The target was a bacterial phenylacetic acid degradation protein. The site lay mainly across a set of beta strands, which offered a mixture of hydrophobic side chains, charged groups and exposed backbone. The binder was a nanobody. All structures and binding outcomes described here came from computation, not experiment.

Target sequence: MEDRDLEWARKTFANDRFATEAAGVIIEEAGDKVCRCSMIITPVHRNAAGGVMGGAIFTLADLTFAVAANFGGRMTVSISSNISFIGPAKGEKLLSTATCVKSGRSTCFYEVDIVDDLGNKVAVVTFTGFVKDQSF

Starting nanobody: QVKLQESGGGLVQPGGSLRLSCASSVPVLIFYRMGWYRQAPGKQRELVAGIKVTGKTKYADSVKGRFTISRDDAKNTVFLQMNSLTTEDTAVYYCNAKLVVDSEEYDRWGQGTQVTVSS

Here is the predicted structure of the unmutated complex.
Amino acid sequence: MEDRDLEWARKTFANDRFATEAAGVIIEEAGDKVCRCSMIITPVHRNAAGGVMGGAIFTLADLTFAVAANFGGRMTVSISSNISFIGPAKGEKLLSTATCVKSGRSTCFYEVDIVDDLGNKVAVVTFTGFVKDQSF
Amino acid sequence: QVKLQESGGGLVQPGGSLRLSCASSVPVLIFYRMGWYRQAPGKQRELVAGIKVTGKTKYADSVKGRFTISRDDAKNTVFLQMNSLTTEDTAVYYCNAKLVVDSEEYDRWGQGTQVTVSS
Repeated sequence: MEDRDLEWARKTFANDRFATEAAGVIIEEAGDKVCRCSMIITPVHRNAAGGVMGGAIFTLADLTFAVAANFGGRMTVSISSNISFIGPAKGEKLLSTATCVKSGRSTCFYEVDIVDDLGNKVAVVTFTGFVKDQSF
Repeated sequence: QVKLQESGGGLVQPGGSLRLSCASSVPVLIFYRMGWYRQAPGKQRELVAGIKVTGKTKYADSVKGRFTISRDDAKNTVFLQMNSLTTEDTAVYYCNAKLVVDSEEYDRWGQGTQVTVSS
């Protein structure tokens, strides 16, 4: 069961290539309204000062949210998002977990928490989503 | 750095029950697969139960139907409910937090708690 859900998620989001190929986001666990992703930090993620770019961190969070919110073909689009950059990434990997805070008929609210592999808190991201009537 | 503290071990008669707890020193368990392993004297450490952040579980065949793993991520705690214990369950039980990144696994271990099933 967990292999089928992860395989579904990886197949369904394989063509989100800005996330999966350019940023290198890896879907690690997927279930209804929950997702865990990772990203190995490489030079492509770093700005000129050597820090991990905020856009890369948001891309990681955005895919993690999308997998959780769209699980099982429940078509969900982002309405708004807020990212708070808590601290610098000092490890070699970013870890991202999306959890559902509220799931209504037409709206949902998710939190995505991001840490590095040393345990440093990197970002907290909120998503408000709209649940469409159509499945995919 | 994740630090894991087990509690709840002890001596129990066959047929009895125990509940093990594993607490993390920091609120990061939502990034880890959590598990319980055990090692009996003279034997290899073996997986007893595992639980993913999705809530999906797996169990060793020898404990299915008798043991239940659960997690409370708000409390940064993982539990193992052990029912219908037999002398074969005597072991040191270890809490494990497993970080999985691109198929690479990185483990953190607790110090272990002794469970002894004896009449």

Residues are numbered sequentially along each chain, not by an antibody scheme. At the start, the binder's CDR1 lay over target Leu95 to Thr97, Asp113 and Val115, CDR2 lay around target Glu29, and CDR3 reached target Ile26, Glu28, Arg36 and Lys93. Each mutant was built on and compared with the working design, the best one up to that point.

## Mutant 1: Leu99 to Ile

Changing binder Leu99 to Ile in CDR3 was predicted to destabilize the complex. Both side chains rested against target Leu95, and binder Val53 even gained contact with target Arg36, so the contacts did not explain the loss. The starting nanobody remained the working design.

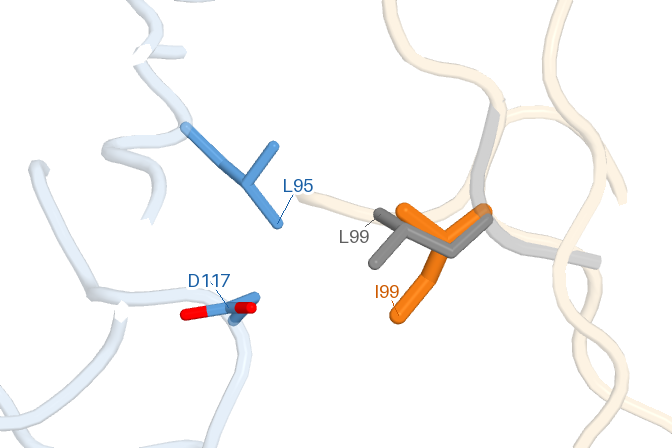
Leu99 to Ile near target Leu95 and Asp117, with the old side chain gray, the new one orange and target residues blue. Only one of the repeated predictions is pictured each time, with dashes for its possible hydrogen bonds; a bond that most other predictions lack is treated as absent in the text.

## Mutant 2: Phe31 to Gln, Arg33 to Leu, Val100 to Arg

With Phe31 to Gln and Arg33 to Leu in CDR1, and Val100 to Arg in CDR3, the nanobody was predicted to bind better. All three edits entered the working design.

Phe31 had only lain against the target's strands. In the slightly or substantially rearranged fit, Gln31 kept contact with target Leu95, Ser96 and Val115 while hydrogen bonding to the backbone of Ser96, Thr97 and Asp113 and to the Thr97 side chain. Its own backbone bonded to target Arg36. An amide can both donate and accept hydrogen bonds, which suits exposed strand backbone.

Leu33 gave up a salt bridge to target Glu29 but removed a positive charge from beside target Arg36. Arg100 traded valine's backbone bond to target Arg36 for a salt bridge with Glu28 and contact with Ile26, though it approached the like charge of Lys93. This mutant alone could not apportion the credit.

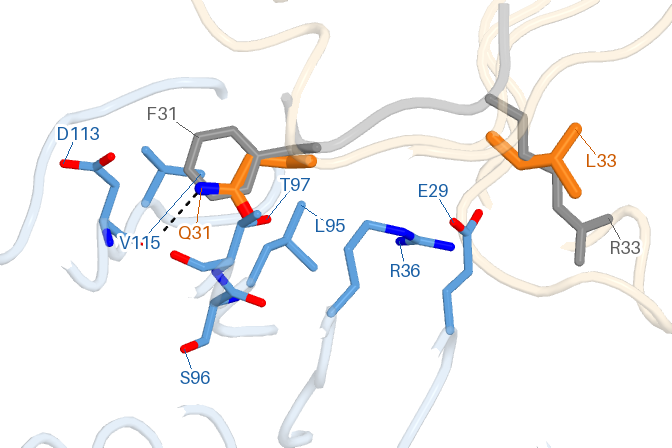
Phe31 to Gln and Arg33 to Leu, with target Glu29, Arg36, Leu95 to Thr97, Asp113 and Val115.

## Mutant 3: Leu99 to Tyr

Tyrosine in place of Leu99 was predicted to destabilize the complex severely. Leu99 had by now been touching target Lys93 and Leu95, with a backbone hydrogen bond to Arg36. Tyr99 kept only the Leu95 contact, and binder Ile30 and Gln31 each lost a bond to target Thr97. The larger ring may have pushed CDR1 out of position.

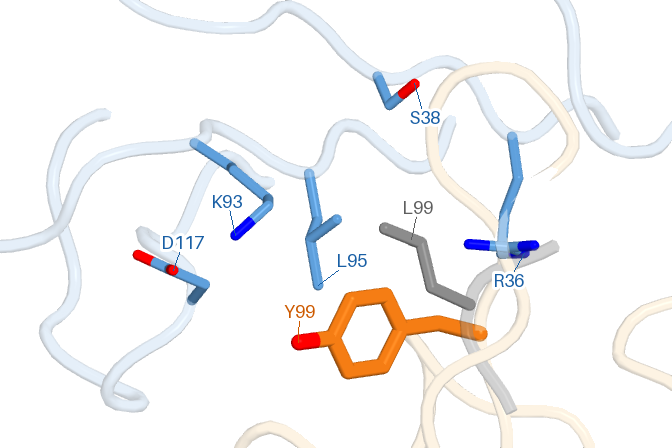
Leu99 to Tyr among target Arg36, Ser38, Lys93 and Leu95.

## Mutant 4: Thr54 to Asp, Leu99 to Ile, Val101 to Leu

A mutant combining Thr54 to Asp in CDR2 with Leu99 to Ile and Val101 to Leu in CDR3 was predicted to bind far worse. It could not be placed reliably on the target. Asp54 put a charge where threonine had touched target Val34, and Ile99 had already fared poorly alone. Val101 had held no lasting contact.

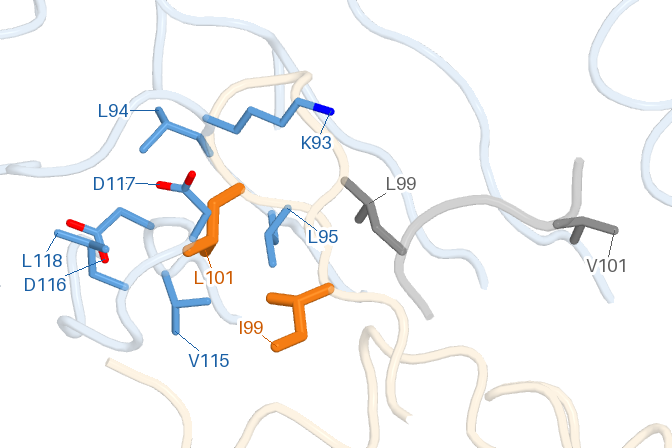
Leu99 to Ile and Val101 to Leu, overlaid on the earlier pose near target Lys93, Leu95 and Asp117.

## Mutant 5: Leu99 to Pro

Leu99 to Pro left predicted binding about the same and was not carried forward. Proline preserved the backbone bond to target Arg36 and the contacts with Lys93 and Leu95. Binder Asp102 gained a salt bridge to target Arg10, while binder Arg100 left target Ile26. A compact nonpolar ring apparently could do leucine's job.

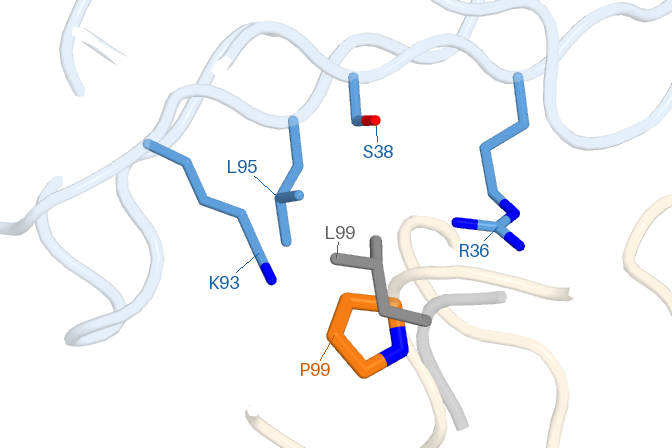
Leu99 to Pro beside target Arg36, Ser38, Lys93 and Leu95.

## Mutant 6: Gln31 to Asn

Shortening Gln31 to Asn was predicted to destabilize the complex greatly. Of glutamine's network, only a hydrogen bond to target Thr97 survived. The amide was the same but sat one carbon closer to the loop, probably too short to reach the target's backbone.

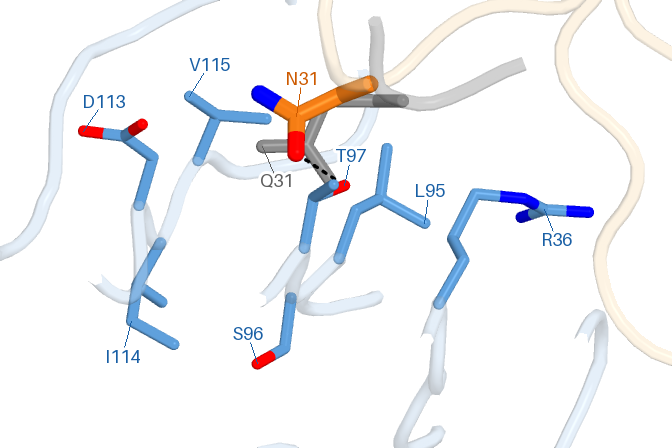
Gln31 to Asn, with target Arg36, Leu95 to Thr97 and Asp113 to Val115.

## Mutant 7: Lys52 to Asp

Reversing a CDR2 charge, Lys52 to Asp, gave a nanobody predicted to bind much worse. Lysine had formed a salt bridge with target Asp3 and lain against Glu29. No dependable binding mode emerged with aspartate, which both acidic neighbours would be expected to repel.

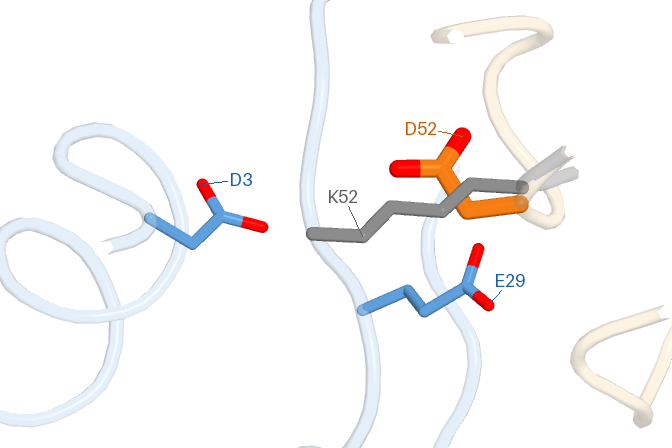
Lys52 to Asp, overlaid on the earlier pose near target Asp3 and Glu29.

## Mutant 8: Gln31 to Phe

The reversion Gln31 to Phe was predicted to destabilize the complex sharply. The nanobody's placement became uncertain. A phenyl ring cannot supply glutamine's hydrogen bonds to target Ser96, Thr97 and Asp113. Phenylalanine had been accommodated at the start, so the design with Leu33 and Arg100 seemed to depend on those bonds.

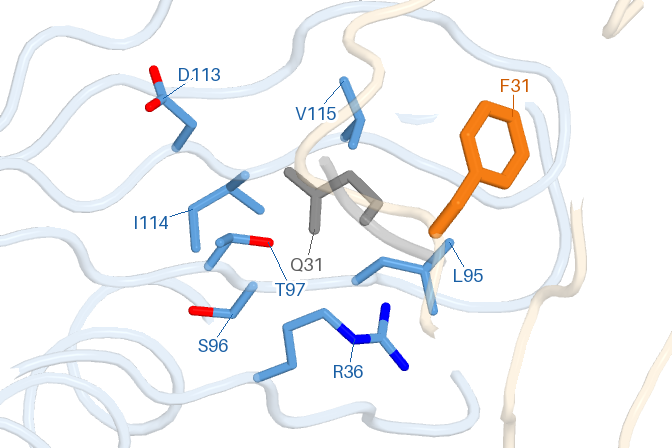
Gln31 to Phe, with target Arg36, Leu95 to Thr97 and Asp113 to Val115.

## Mutant 9: Ile30 to Leu, Tyr32 to Asn, Leu33 to Met

Three CDR1 edits, Ile30 to Leu, Tyr32 to Asn and Leu33 to Met, were together predicted to bind far worse. The nanobody moved on the target. Ile30 had gripped target Thr97, whereas Leu30 met Arg36 and Val115. Asn32 lacked tyrosine's contact with target Leu95, and Met33 found no stable partner. Binder Gln31 also lost target Arg36 and Leu95, suggesting that the loop had slipped.

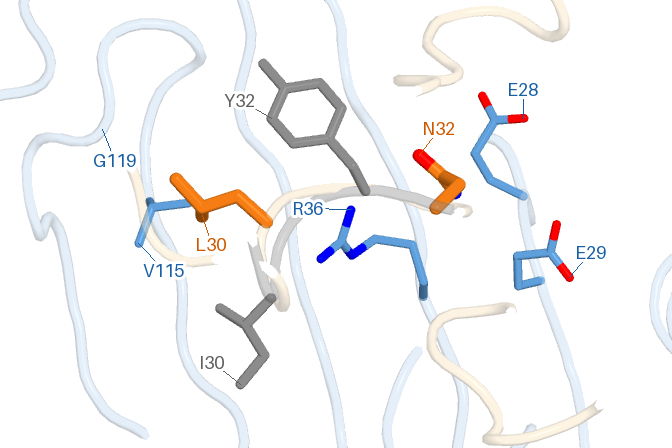
Ile30 to Leu and Tyr32 to Asn near target Glu28, Glu29, Arg36 and Val115, with the old binder overlaid on the new pose.

## Mutant 10: Tyr32 to Lys, Lys58 to Ser, Leu99 to Trp

Predicted binding was much worse with Tyr32 to Lys, Lys58 to Ser and Leu99 to Trp. No reliable complex resulted. Binder Tyr32 and Leu99 had both covered target Leu95, so a charge at one and a bulky ring at the other plausibly spoiled that patch. Lys58, in CDR2, had touched target Met1.

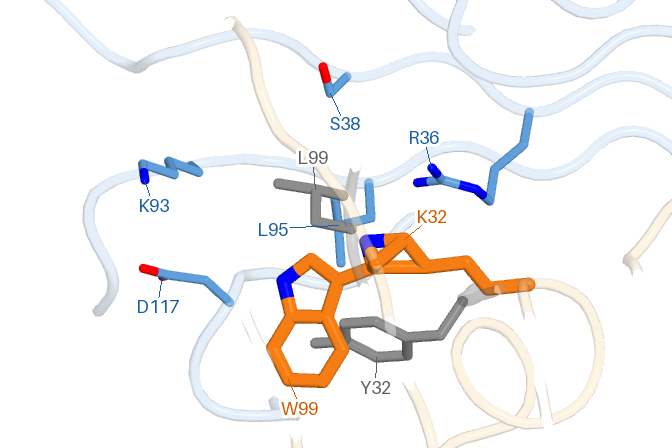
Leu99 to Trp and Tyr32 to Lys, with target Arg36, Lys93 and Leu95.

## Mutant 11: Val26 to Pro, Tyr32 to Val, Lys56 to Leu

Val26 to Pro and Tyr32 to Val in CDR1, with Lys56 to Leu in CDR2, were predicted to destabilize the complex heavily. The binding mode was left unresolved. Val26 had only grazed target Gly119. Likelier costs were the loss of tyrosine's reach to target Leu95 and of lysine's salt bridges to target Asp3 and Asp5.

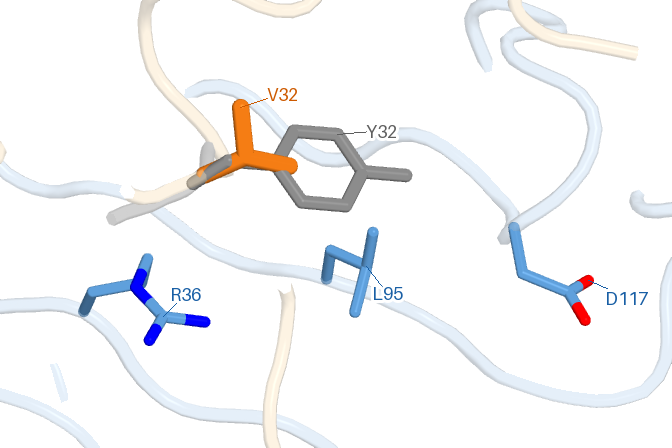
Tyr32 to Val near target Arg36, Leu95 and Asp117.

## Mutant 12: Gln31 to Leu, Lys98 to Asn, Arg108 to Leu

Pairing Gln31 to Leu with the CDR3 edits Lys98 to Asn and Arg108 to Leu was predicted to make binding far worse. The model gave no trustworthy placement. Leucine could replace neither the side-chain hydrogen bonds of Gln31 nor that of Arg108 to the backbone of target Asp117. Lys98 had merely brushed target Arg36.

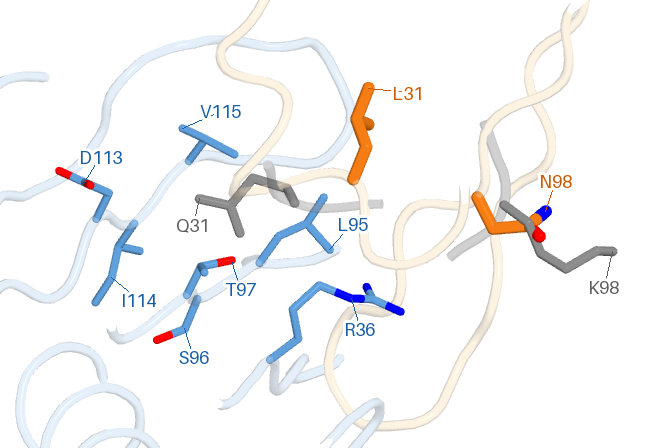
Gln31 to Leu and Lys98 to Asn, overlaid on the earlier pose near target Arg36, Leu95 to Thr97 and Asp113.

## Mutant 13: Gln31 to Ser, Leu99 to Val, Arg108 to Ser

The mutant carrying Gln31 to Ser, Leu99 to Val and Arg108 to Ser was predicted to bind much worse. All three side chains were shorter. Neither serine held on to the target, and Val99 only skimmed target Arg36 and Leu95. The nanobody settled differently, with binder Leu29 taking the place of Ile30 at target Thr97.

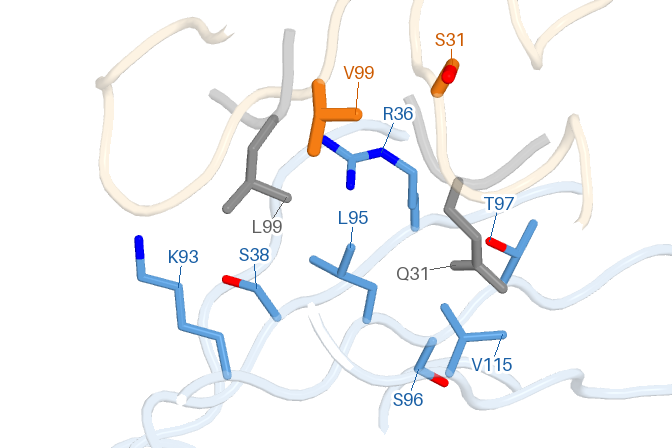
Gln31 to Ser and Leu99 to Val, with target Arg36, Lys93 and Leu95 to Thr97.

## Mutant 14: Gln31 to Thr

On its own, Gln31 to Thr was predicted to destabilize the complex markedly. No convincing arrangement was found. Threonine is polar, but its short, branched side chain presumably could not span target Ser96, Thr97 and Asp113 as glutamine had.

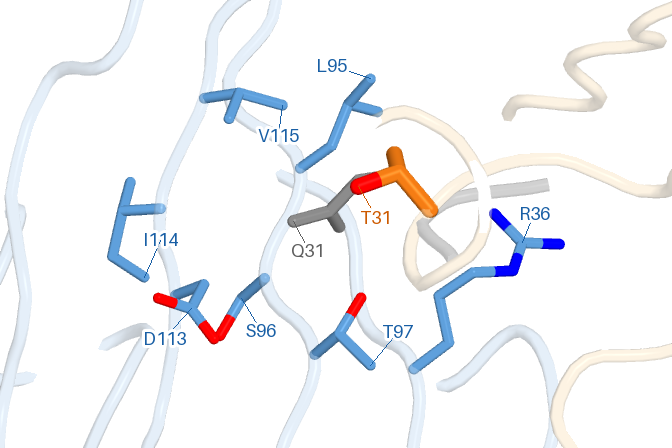
Gln31 to Thr, with target Arg36, Leu95 to Thr97 and Asp113 to Val115.

## Mutant 15: Arg108 to Lys

Exchanging Arg108 for Lys was predicted to stabilize the complex, and the edit joined the working design. Lysine kept the hydrogen bond to the backbone of target Asp117. Elsewhere, binder Arg100 no longer sat near the like charge of target Lys93, while binder Lys56 lost its salt bridge to target Asp3. These mixed changes did not clearly explain the gain.

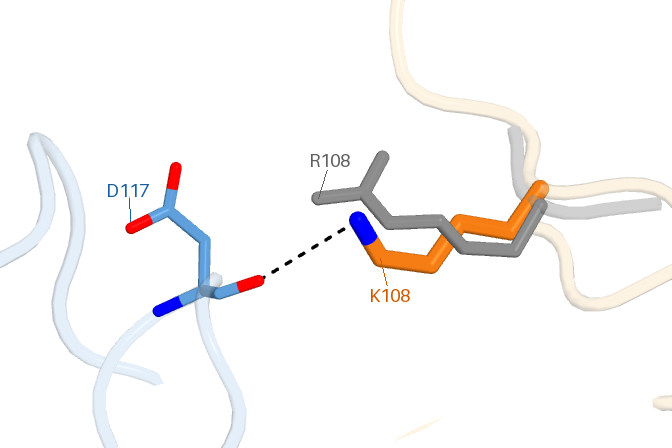
Arg108 to Lys beside target Asp117.

## Mutant 16: Tyr32 to Ile

With Tyr32 to Ile, the nanobody was predicted to bind far worse. Tyrosine had leaned on target Leu95, and without it the complex could not be modelled with confidence. Isoleucine is hydrophobic too, so the ring's size or shape probably mattered.

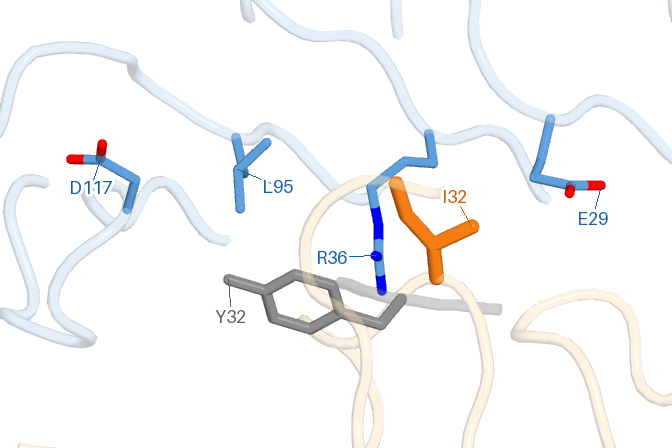
Tyr32 to Ile among target Glu29, Arg36, Leu95 and Asp117.

## Mutant 17: Gln31 to Phe, Leu33 to Arg, Glu104 to Asp

Two reversions, Gln31 to Phe and Leu33 to Arg, plus Glu104 to Asp in CDR3, were predicted to destabilize the complex substantially. The original contacts did not return. The nanobody was displaced, Phe31 hardly reached target Arg36, and binder Ile30 left target Thr97. Arg33 had no lasting partner, nor did either acid at position 104. The result was consistent with Gln31 anchoring the loop.

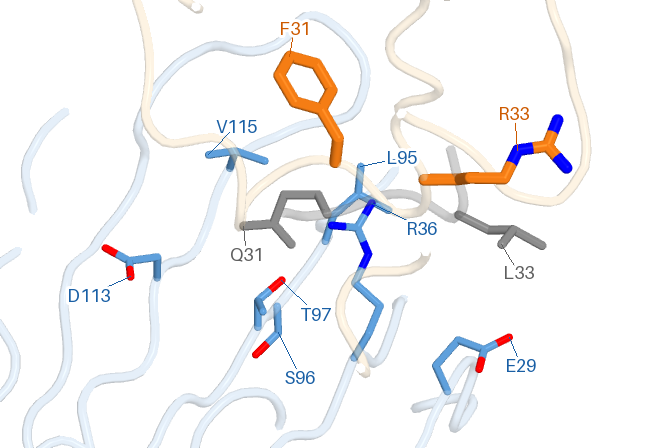
Gln31 to Phe and Leu33 to Arg, with target Glu29, Arg36, Leu95 to Thr97 and Asp113.

## Mutant 18: Thr54 to Trp, Lys98 to Asp, Arg100 to Phe

Thr54 to Trp, Lys98 to Asp and Arg100 to Phe produced a mutant predicted to bind far worse. Its position on the target was indeterminate. Phenylalanine could not reproduce the salt bridge from Arg100 to target Glu28 or its hydrogen bond to Ser38. Trp54 added bulk by target Val34, and Asp98 reversed a peripheral charge. Any of the three could have contributed.

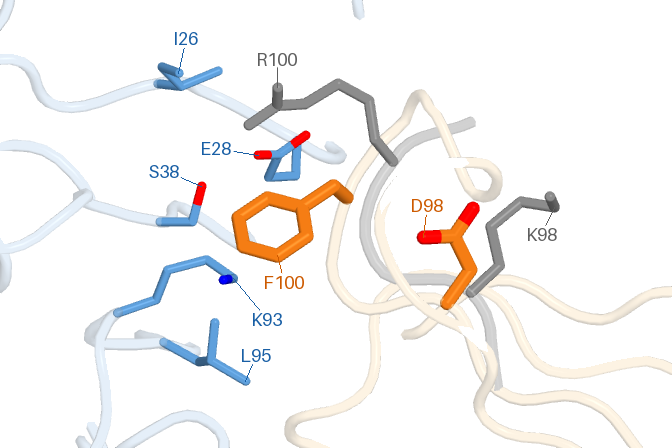
Arg100 to Phe and Lys98 to Asp, overlaid on the earlier pose near target Ile26, Glu28, Ser38 and Lys93.

## What the target wants from a binder

The best design was mutant 15, carrying Phe31 to Gln, Arg33 to Leu, Val100 to Arg and Arg108 to Lys. It was predicted to bind better than the start, with a confidently modelled interface.

Final nanobody: QVKLQESGGGLVQPGGSLRLSCASSVPVLIQYLMGWYRQAPGKQRELVAGIKVTGKTKYADSVKGRFTISRDDAKNTVFLQMNSLTTEDTAVYYCNAKLRVDSEEYDKWGQGTQVTVSS

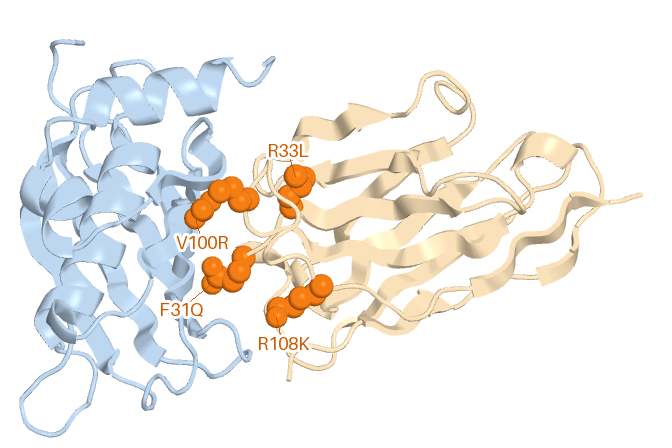
The whole final complex, with the target pale blue, the binder pale orange and side chains that differ from the start as orange spheres.

Above all, the predictions favored glutamine at binder position 31, long and polar enough to bond with the backbone of target Ser96, Thr97 and Asp113. Beside it, they favored Ile30 against target Thr97 and the ring of Tyr32 against target Leu95. At binder position 99, leucine or proline suited target Lys93 and Leu95.

Around this core, the predictions favored positive side chains facing the target's acids and backbone: binder Lys52 near Asp3 and Glu29, Arg100 at Glu28, and lysine over arginine at 108, by Asp117. Ile30, Leu33 and Arg100 were never varied alone, so their individual worth remained less certain.

The predictions argued against shorter or nonpolar residues at binder position 31, loss of the ring at 32, a negative charge at 52, and aromatic or beta-branched side chains at 99.